The surface this nanobody covers has a hydrophobic patch of leucine, proline and valine side chains, next to a polar stretch rich in arginines and acidic residues. It belongs to a DUF5615 domain-containing protein from Pseudomonadota.

Target sequence: MHLLIDAQLPPALCGWFAERGLIATHVSTELGGQTPDAIIAAHVERHGMILVTKDDDFLLRHPPVKSRLLWFRCGNISNRGLRIWLDVRWPMIAERLDQGDRVIEAR

Starting nanobody (VHH): QLQLVETGGGLVKPGGSLRLSCVVSGLPINLFDYAWVRQAPGKELEWVSTIKVYSGKIYYEDSVRGRFTISTDNAKNTLYLQMSSLKPEDTAVYYCARNYGSDPSSPSGLDPWGQGTQVTVSS

Here is the predicted structure of the unmutated complex.
């Protein structure tokens, strides 16, 4: 499985996922930092990727068909705060990733 | 917005059958997992069944196992609960809800909910 991290999330998450055995790239390096959401959505669909985003509306505008979505409902949060927030929620996220769930919502 | 609407409740005699429907609108049904939960008069919410739509895994509360069947029809964007061998203790308001949590039997991971449909099993 290959995760694509949305531009609004820090590139350091690539390393955070790599420490957990997952391949992750960031939109800024794979597509460009100003890539419109529609192009990001088409890219993840074409390649069967998992988009990682905190955008509340992405799911409604671009529901996944062949791709998957990891949706962080963390609000406005510092990069350090996001790491702590994710560490707490990682067991649930990992379980649902393993189960093949199309949409994973972390709260 | 994801919305769920239950229909198909009613009055039925013991031993009878009903099929509840939960129409999902706003998003394709196959994106999420779903549960049925019921609440009898004066009682706490009771989890009934969960379907993990992508994987096809299905879970039932012990008292309904073998009598109730949860299913989906992706073309109609609809979740079903087929209820058979109904008993007076099955009398309740039945809710469908989307499951976003990891525990298939926990009502704490359910949002949004439908408004419910009444099932009454009486002579």
């Amino acid at each position: 499985m290959h995760l694509l991290i949305d531009a609004q999330l820090p590139p350091a998450l690539c390393g955070w996922f790599a420490e957990r055995g997952l391949i992750a790239t960031h939109v800024s390096t794979e597509l460009g930092g100003q890539t419109p959401d529609a192009i990001i959505a088409a890219h993840v669909e074409r390649h069967g990727m998992i988009l990682v985003t905190k955008d509340d509306d992405f799911l409604l505008r671009h529901p996944p068909v062949k791709s998957r979505l990891l949706w962080f409902r963390c609000g406005n949060i510092s990069n350090r705060g996001l790491r702590i927030w994710l560490d707490v929620r990682w067991p649930m996220i990992a379980e649902r990733l393993d189960q093949g769930d199309r949409v994973i919502e972390a709260r | 917005q994801l919305q769920l609407v239950e229909t198909g409740g009613g009055l039925v005699k013991p031993g009878g059958s009903l099929r509840l429907s939960c129409v999902v609108s706003g998003l394709p049904i196959n994106l999420f997992d779903y549960a049925w939960v019921r609440q009898a008069p004066g009682k706490e919410l009771e989890w009934v069944s969960t379907i993990k739509v992508y994987s096809g895994k299905i879970y039932y509360e012990d008292s309904v196992r073998g009598r109730f069947t949860i299913s989906t029809d992706n073309a109609k964007n609809t979740l079903y609960l087929q209820m058979s061998s109904l008993k007076p203790e099955d009398t309740a308001v039945y809710y469908c809800a989307r499951n976003y949590g990891s525990d298939p039997s926990s009502p704490s991971g359910l949002d949004p909910w439908g408004q419910g449909t009444q099932v009454t099993v009486s002579s």

All structures and binding effects described here are computed, not measured. Numbering runs sequentially along each chain rather than following an antibody scheme, and residues belong to the binder unless marked as the target's.

In the starting design, which is the first lead, Leu27, Leu31 and Phe32 of CDR1 cover the hydrophobic patch, while Asp33 pairs with target Arg96. In CDR2, Lys52 and Tyr54 meet the target's Gln99 to Arg102 segment. In CDR3, Arg98 and Asp111 form salt bridges with target Glu105 and Arg107, respectively.

How does Leu31Val + Asp33Glu in CDR1 compare with the start?

Result: It ranks far worse. Leu31 normally rests against target Pro64, Arg102 and Val103, and Asp33 bridges to target Arg96. The variant cannot be placed reliably, so its contacts are unknown. Both substitutions preserve chemical character, which suggests that side-chain length or shape matters at one or both sites.

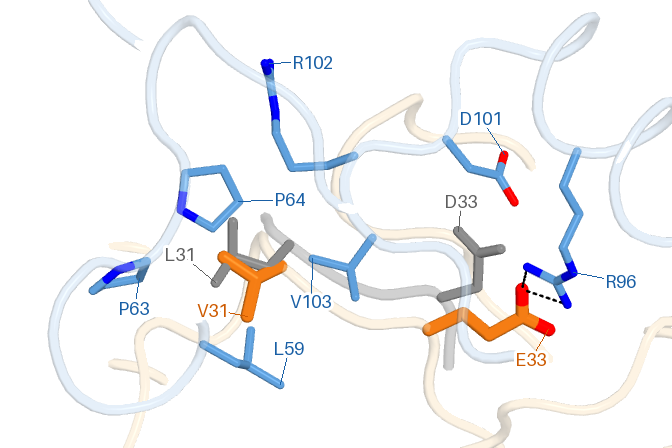
Leu31Val + Asp33Glu near target Pro64, Arg96 and Val103, with old side chains gray, new ones orange and target residues blue. In every panel, a dashed line is a polar contact in that particular model; the text counts only contacts that most of the models share.

What follows from Ser55Tyr + Arg98Val?

Result: A large predicted loss, with no dependable bound model. Ser55 in CDR2 only grazes target Gln99, whereas Arg98 pairs with target Glu105. Valine cannot make that salt bridge, a plausible cause, although the bulk of tyrosine may also contribute.

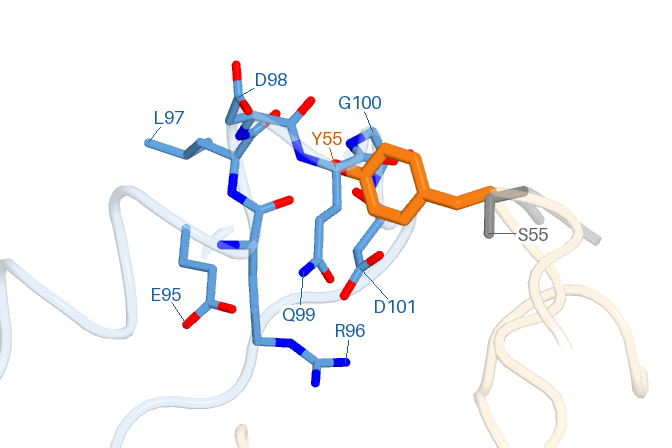
Ser55Tyr, overlaid on the lead's pose, near target Gln99, Gly100 and Asp101.

Does Tyr54Phe + Ser55Glu in CDR2 alter the ranking?

Result: It stays about the same. Phenylalanine keeps tyrosine's contact with target Gly100 and Arg102 and also reaches target Asp101, so the hydroxyl appears dispensable. Glu55 hydrogen-bonds to target Gln99, and Asn99 to target Arg96, but these additions bring no clear advantage. The starting design remains the lead.

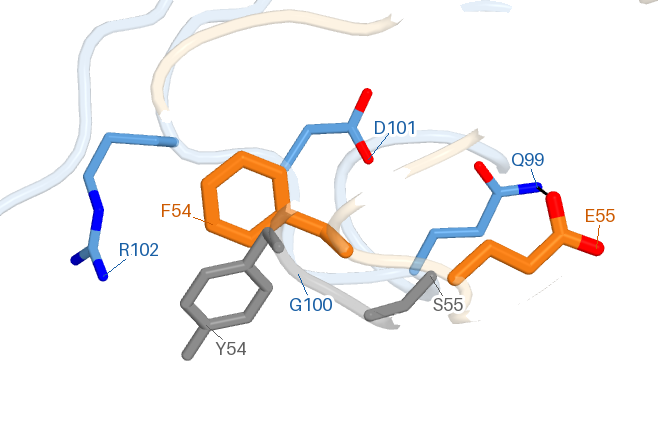
Tyr54Phe + Ser55Glu beside target Gln99, Gly100, Asp101 and Arg102.

What is the effect of Leu31Asp + Phe32Met?

Result: The modelled interaction gets much weaker. Leu31 and Phe32 both lie against target Val103, and the ring also covers target Leu59. No reliable arrangement emerges for the variant. A carboxylate is probably costly on this greasy surface, and flexible methionine may fill the ring's place poorly.

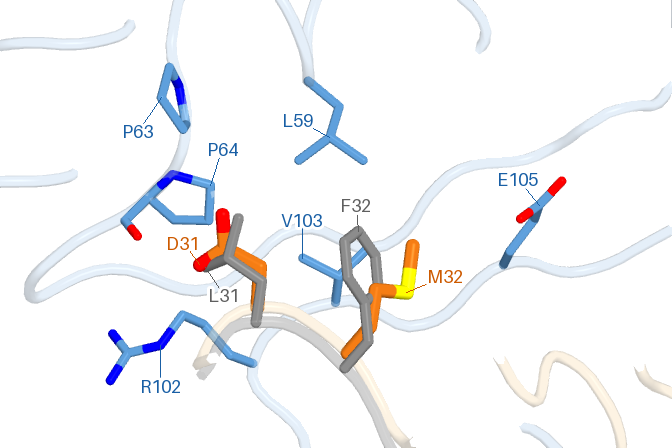
Leu31Asp + Phe32Met with target Leu59, Pro64 and Val103.

How does Asp33Tyr + Tyr100Phe fare?

Result: The pair is predicted to be very damaging. In the current lead, Asp33 sits by target Arg96 and Asp101, and Tyr100 of CDR3 leans on target Arg107. The variant's placement is uncertain. Fitting a ring where a small acid sits is the more drastic change, but the two effects cannot be separated here.

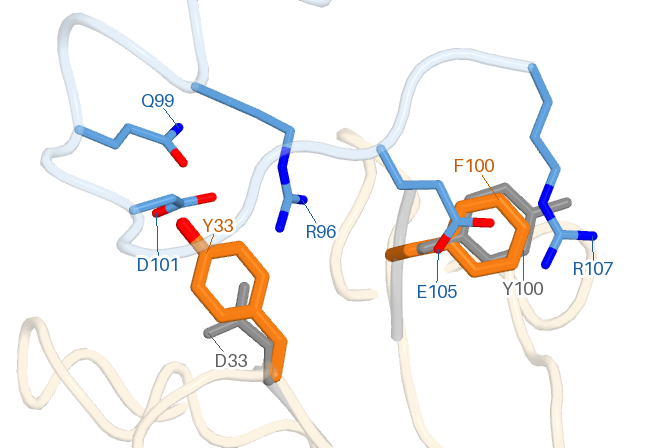
Asp33Tyr + Tyr100Phe, overlaid on the lead's pose, near target Arg96, Asp101 and Arg107.

Where does Leu27Phe + Leu31Tyr rank?

Result: Far below the current lead. Leu27 nestles against target Leu59, Leu60 and Pro63, with Leu31 nearby on target Pro64. The variant has no trustworthy bound structure, but aromatic rings may be too bulky for the space these leucines occupy.

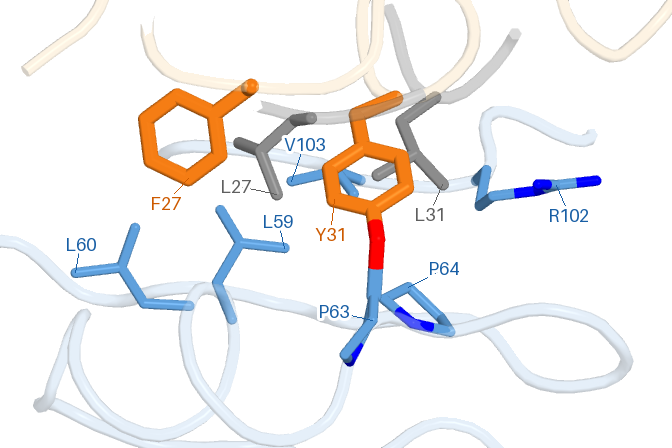
Leu27Phe + Leu31Tyr with target Leu59, Leu60, Pro63 and Pro64.

What happens with Asp33Asn + Ser55Gln?

Result: A predicted gain, and this variant becomes the current lead. Asn33 gives up the salt bridge to target Arg96 but also removes a negative charge from beside target Asp101. Gln55 reaches further than serine, lying against target Gln99 and hydrogen-bonding to its backbone. Either change could outweigh the contacts lost elsewhere, those of Leu31 with target Val103 and of the Gly101 backbone with target Arg96. Lys52 also no longer sits near that arginine's like charge.

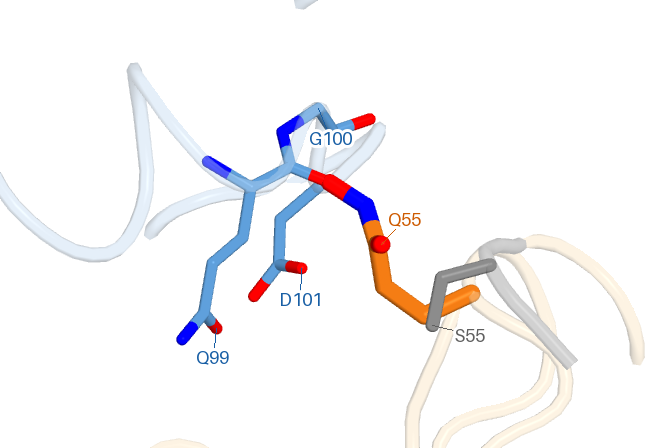
Ser55Gln beside target Gln99, Gly100 and Asp101.

How does this lead respond to Leu27Phe + Leu31Phe?

Result: It becomes a much poorer predicted binder. The leucines cover target Leu59, Leu60, Pro63 and Pro64, and no convincing placement is found with phenylalanines instead. Since both replacements are nonpolar, hydrophobicity alone seems insufficient for this patch.

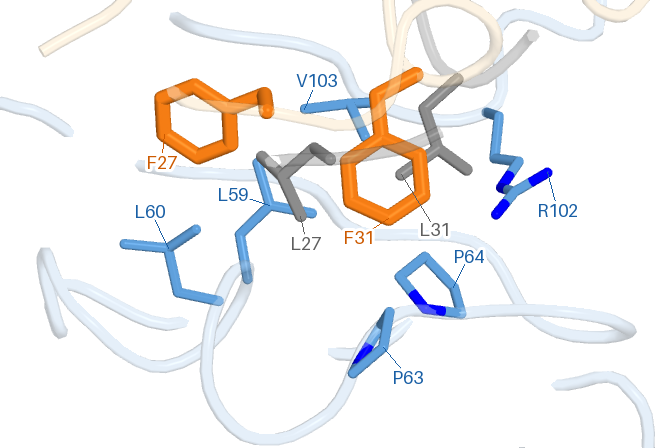
Leu27Phe + Leu31Phe near target Leu59, Leu60, Pro63 and Pro64.

What does Gln55Asn + Tyr100Phe do?

Result: It is predicted to be tolerated, ranking about level, and is not carried forward. The shorter Asn55 loses the hydrogen bond to the backbone of target Gln99. Phe100 keeps its contacts with target Arg96 and Arg107 but leaves target Glu105. The Gly101 backbone regains its bond to target Arg96, perhaps compensating.

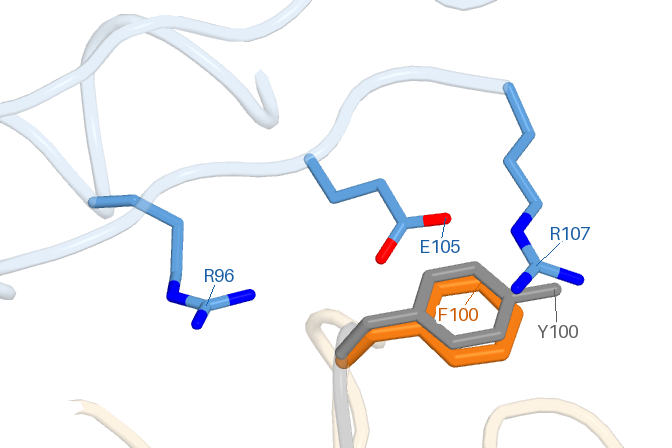
Tyr100Phe with target Arg96, Glu105 and Arg107.

What is the outcome of Leu27Val + Tyr100Lys?

Result: The variant ranks far worse, and its position on the target is unresolved. Valine may fall short of target Leu59, Leu60 and Pro63, which Leu27 reaches. Lysine replaces a ring lying on target Arg107 with a positive charge that could repel it.

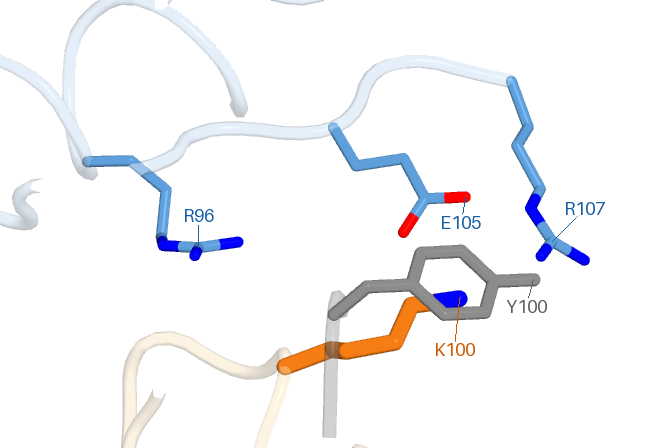
Tyr100Lys near target Arg96, Glu105 and Arg107.

How does Leu31Asp + Gln55Tyr compare with the current lead?

Result: Predicted binding falls sharply. The pair replaces the leucine on target Pro64 and the amide bonded to target Gln99, leaving no credible model of the complex. Both new residues appear in earlier heavy losses, but always with a partner, so neither can be blamed alone.

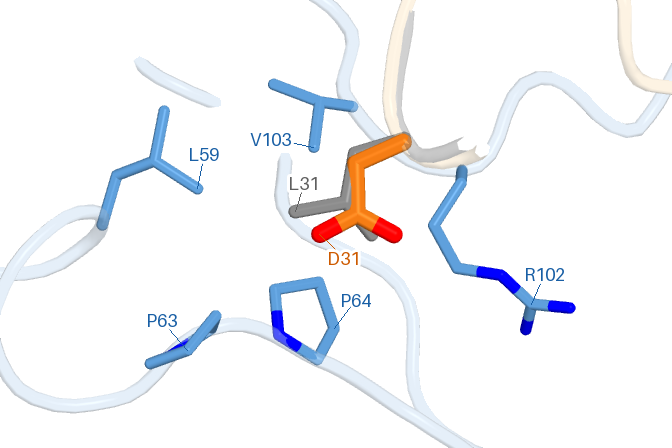
Leu31Asp, overlaid on the lead's pose, near target Pro64, Arg102 and Val103.

What comes of Leu31Lys + Asn33Ser?

Result: A large predicted loss. Asn33 only brushes target Arg96 and Asp101, while Leu31 sits on target Pro64. The new contacts cannot be read with confidence, but lysine would bring a charge to a nonpolar spot near target Arg102, which is also positive.

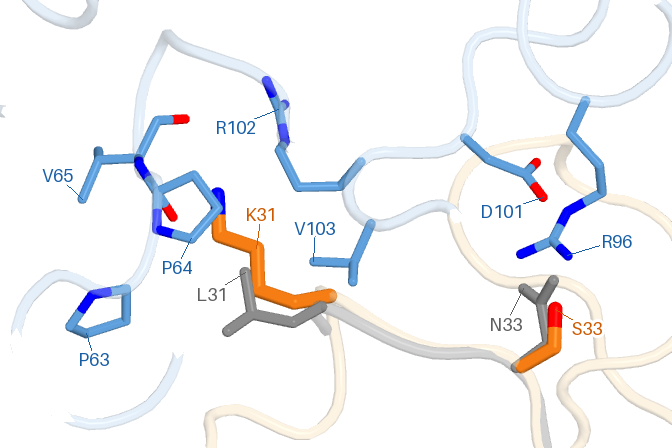
Leu31Lys + Asn33Ser, overlaid on the lead's pose, near target Pro64, Arg96, Asp101 and Arg102.

Does Asn33Asp + Gln55Glu shift the prediction?

Result: The modelled interaction gets weaker. Asp33 restores the salt bridge with target Arg96, along with the like-charge approach to target Asp101. Glu55 still touches target Gln99 but loses the backbone hydrogen bond, as expected for a group that cannot donate one. A salt bridge apparently need not pay when its surroundings are unfavorable.

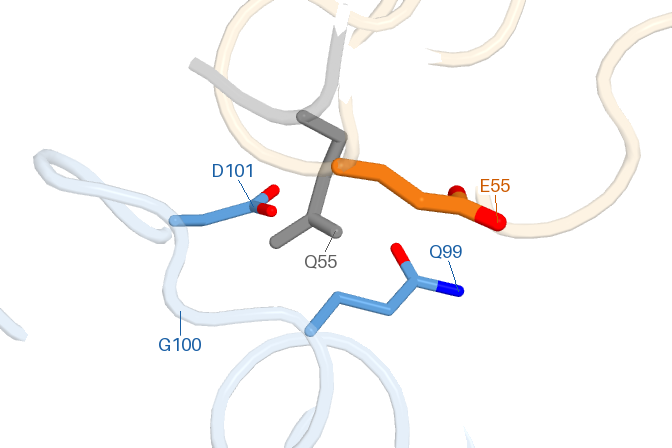
Gln55Glu beside target Gln99, Gly100 and Asp101.

How does Leu27Phe + Leu31Thr fare?

Result: It ranks worse. Phe27 covers target Leu59, Leu60 and Pro63 as leucine does, so a ring can fit there. The smaller Thr31 only skims target Pro64 and its surroundings. Thinner packing at position 31 is a likely cause, and a new salt bridge from Lys52 to target Asp101 does not rescue the variant.

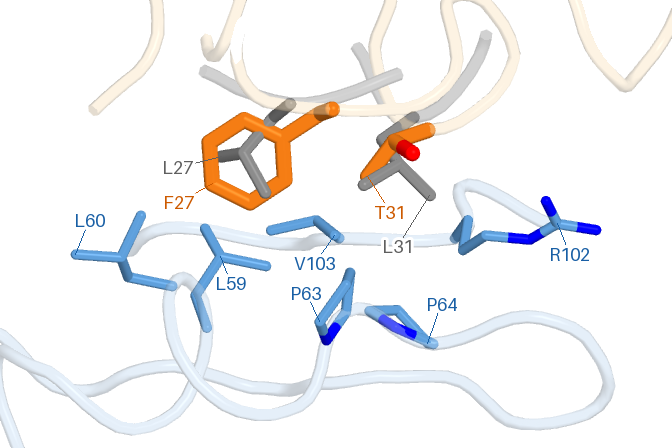
Leu27Phe + Leu31Thr with target Leu59, Leu60, Pro63 and Pro64.

What follows from Tyr54Phe + Tyr100Phe?

Result: The pair is predicted to be advantageous and is carried forward. Phe54 stays on target Arg102 while leaving target Gly100, and Phe100 stays on target Arg107 while leaving target Glu105. The Gly101 backbone again bonds to target Arg96. Each substitution appears earlier in a neutral pair, and the contacts do not clearly explain this gain.

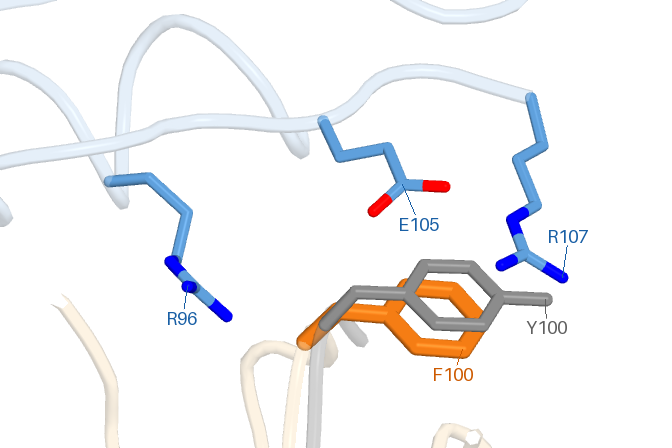
Tyr100Phe beside target Arg96, Glu105 and Arg107.

What is the effect of Asn33Lys + Gly101Arg?

Result: This is a far poorer predicted binder. Unlike the lightly engaged asparagine, Lys33 forms a salt bridge with target Asp101, but it also approaches the positive target Arg96. In CDR3, Arg101 loses glycine's backbone bond to that same arginine and hardly contacts it. Positive charge gathering there may outweigh both the bridge and a new hydrogen bond from Ser102 to target Glu95.

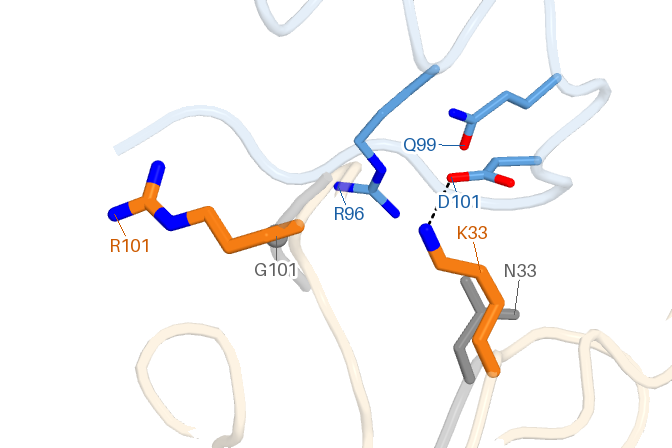
Asn33Lys + Gly101Arg with target Arg96, Gln99 and Asp101.

Where does Asn30Asp + Phe100Tyr rank?

Result: It ranks better and takes over as the current lead. Asn30 in CDR1 scarcely meets target Arg102, whereas Asp30 forms a salt bridge with it. Tyr100 keeps phenylalanine's backbone bond to target Arg96 and its contact with target Arg107. The new charge pair is the likelier explanation, though no variant tests it alone.

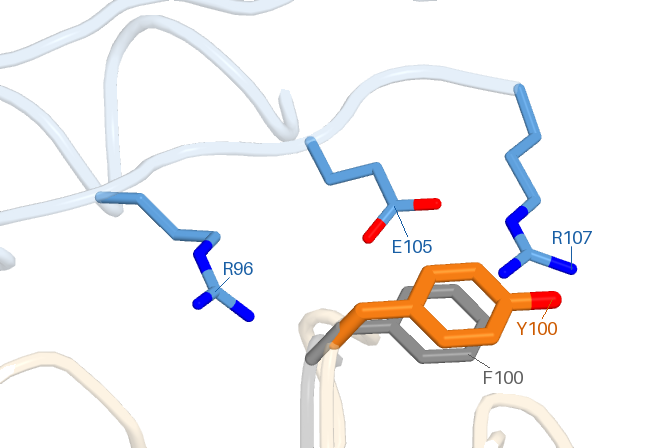
Phe100Tyr near target Arg96, Glu105 and Arg107.

What happens with Pro28Leu + Lys52Arg?

Result: A predicted loss. Pro28 in CDR1 lightly touches target Pro63, and leucine finds no lasting contact. Arg52 keeps the hydrogen bond to target Gln99 but lacks lysine's salt bridge with target Asp101. That missing bridge, or a loop loosened by removing proline, could be responsible.

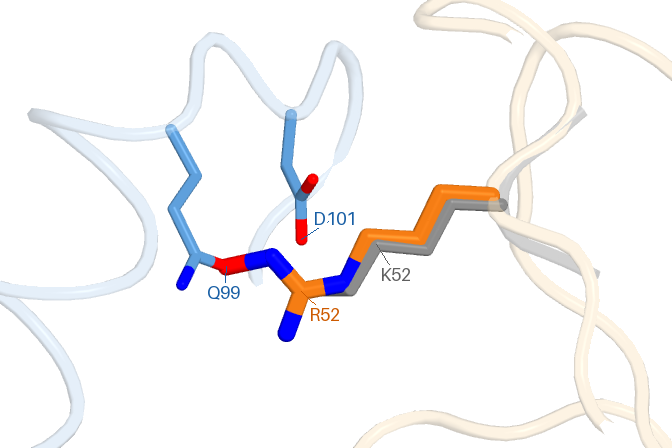
Lys52Arg with target Gln99 and Asp101.

How does the current lead respond to Leu27Phe + Leu31Ser?

Result: The modelled interaction gets far weaker, with no well-defined binding position. Leu27 had covered target Leu59, Leu60 and Pro63, and Leu31 target Pro64 and Arg102. Small, polar serine probably cannot replace the latter packing, although Phe27 may share the blame.

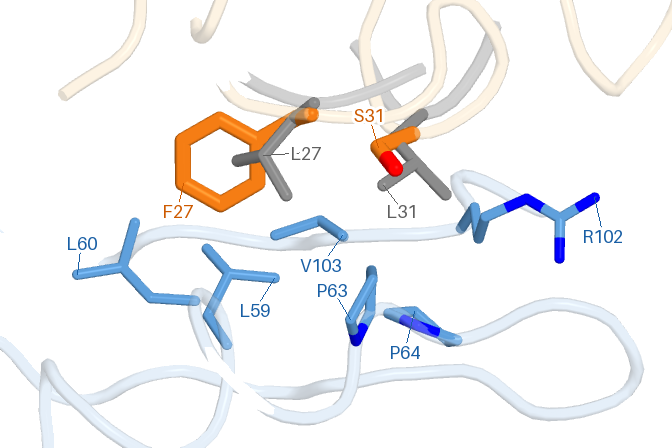
Leu27Phe + Leu31Ser near target Leu59, Pro63, Pro64 and Arg102.

The best design overall carries Asn30Asp + Asp33Asn + Tyr54Phe + Ser55Gln. It ranks far better than the start, and its interface is predicted with moderate confidence.

Final sequence: QLQLVETGGGLVKPGGSLRLSCVVSGLPIDLFNYAWVRQAPGKELEWVSTIKVFQGKIYYEDSVRGRFTISTDNAKNTLYLQMSSLKPEDTAVYYCARNYGSDPSSPSGLDPWGQGTQVTVSS

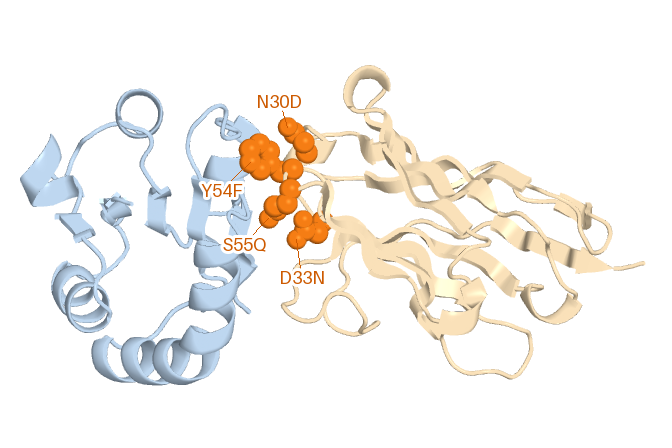
The final complex, with the target pale blue, the binder pale orange and side chains that differ from the start as orange spheres.

On the target's hydrophobic patch, the predictions favor Leu27, Leu31 and Phe32, covering target Leu59, Leu60, Pro63, Pro64 and Val103. Every variant that replaces Leu31 ranks lower, though each also carries another substitution.

On the polar stretch, they favor an acid at position 30 facing target Arg102, a neutral amide at 33 that hydrogen-bonds to target Asp101 in the final model, and Lys52 and Gln55 engaging target Gln99 and Asp101. Aromatic rings at 54 and 100 lie against target Arg102 and Arg107, with no consistent preference for a hydroxyl. The best design also keeps Gly101 and the salt bridges from Arg98 and Asp111 to target Glu105 and Arg107, although Asp111 is never varied.

The predictions disfavor smaller, charged or aromatic replacements for Leu31, charge or bulk at 33, positive side chains at 100 or 101, and removal of Arg98, all inferred from paired substitutions. Overall they point to closely fitted nonpolar side chains on the patch, and to charges placed with the target's neighboring charges in mind.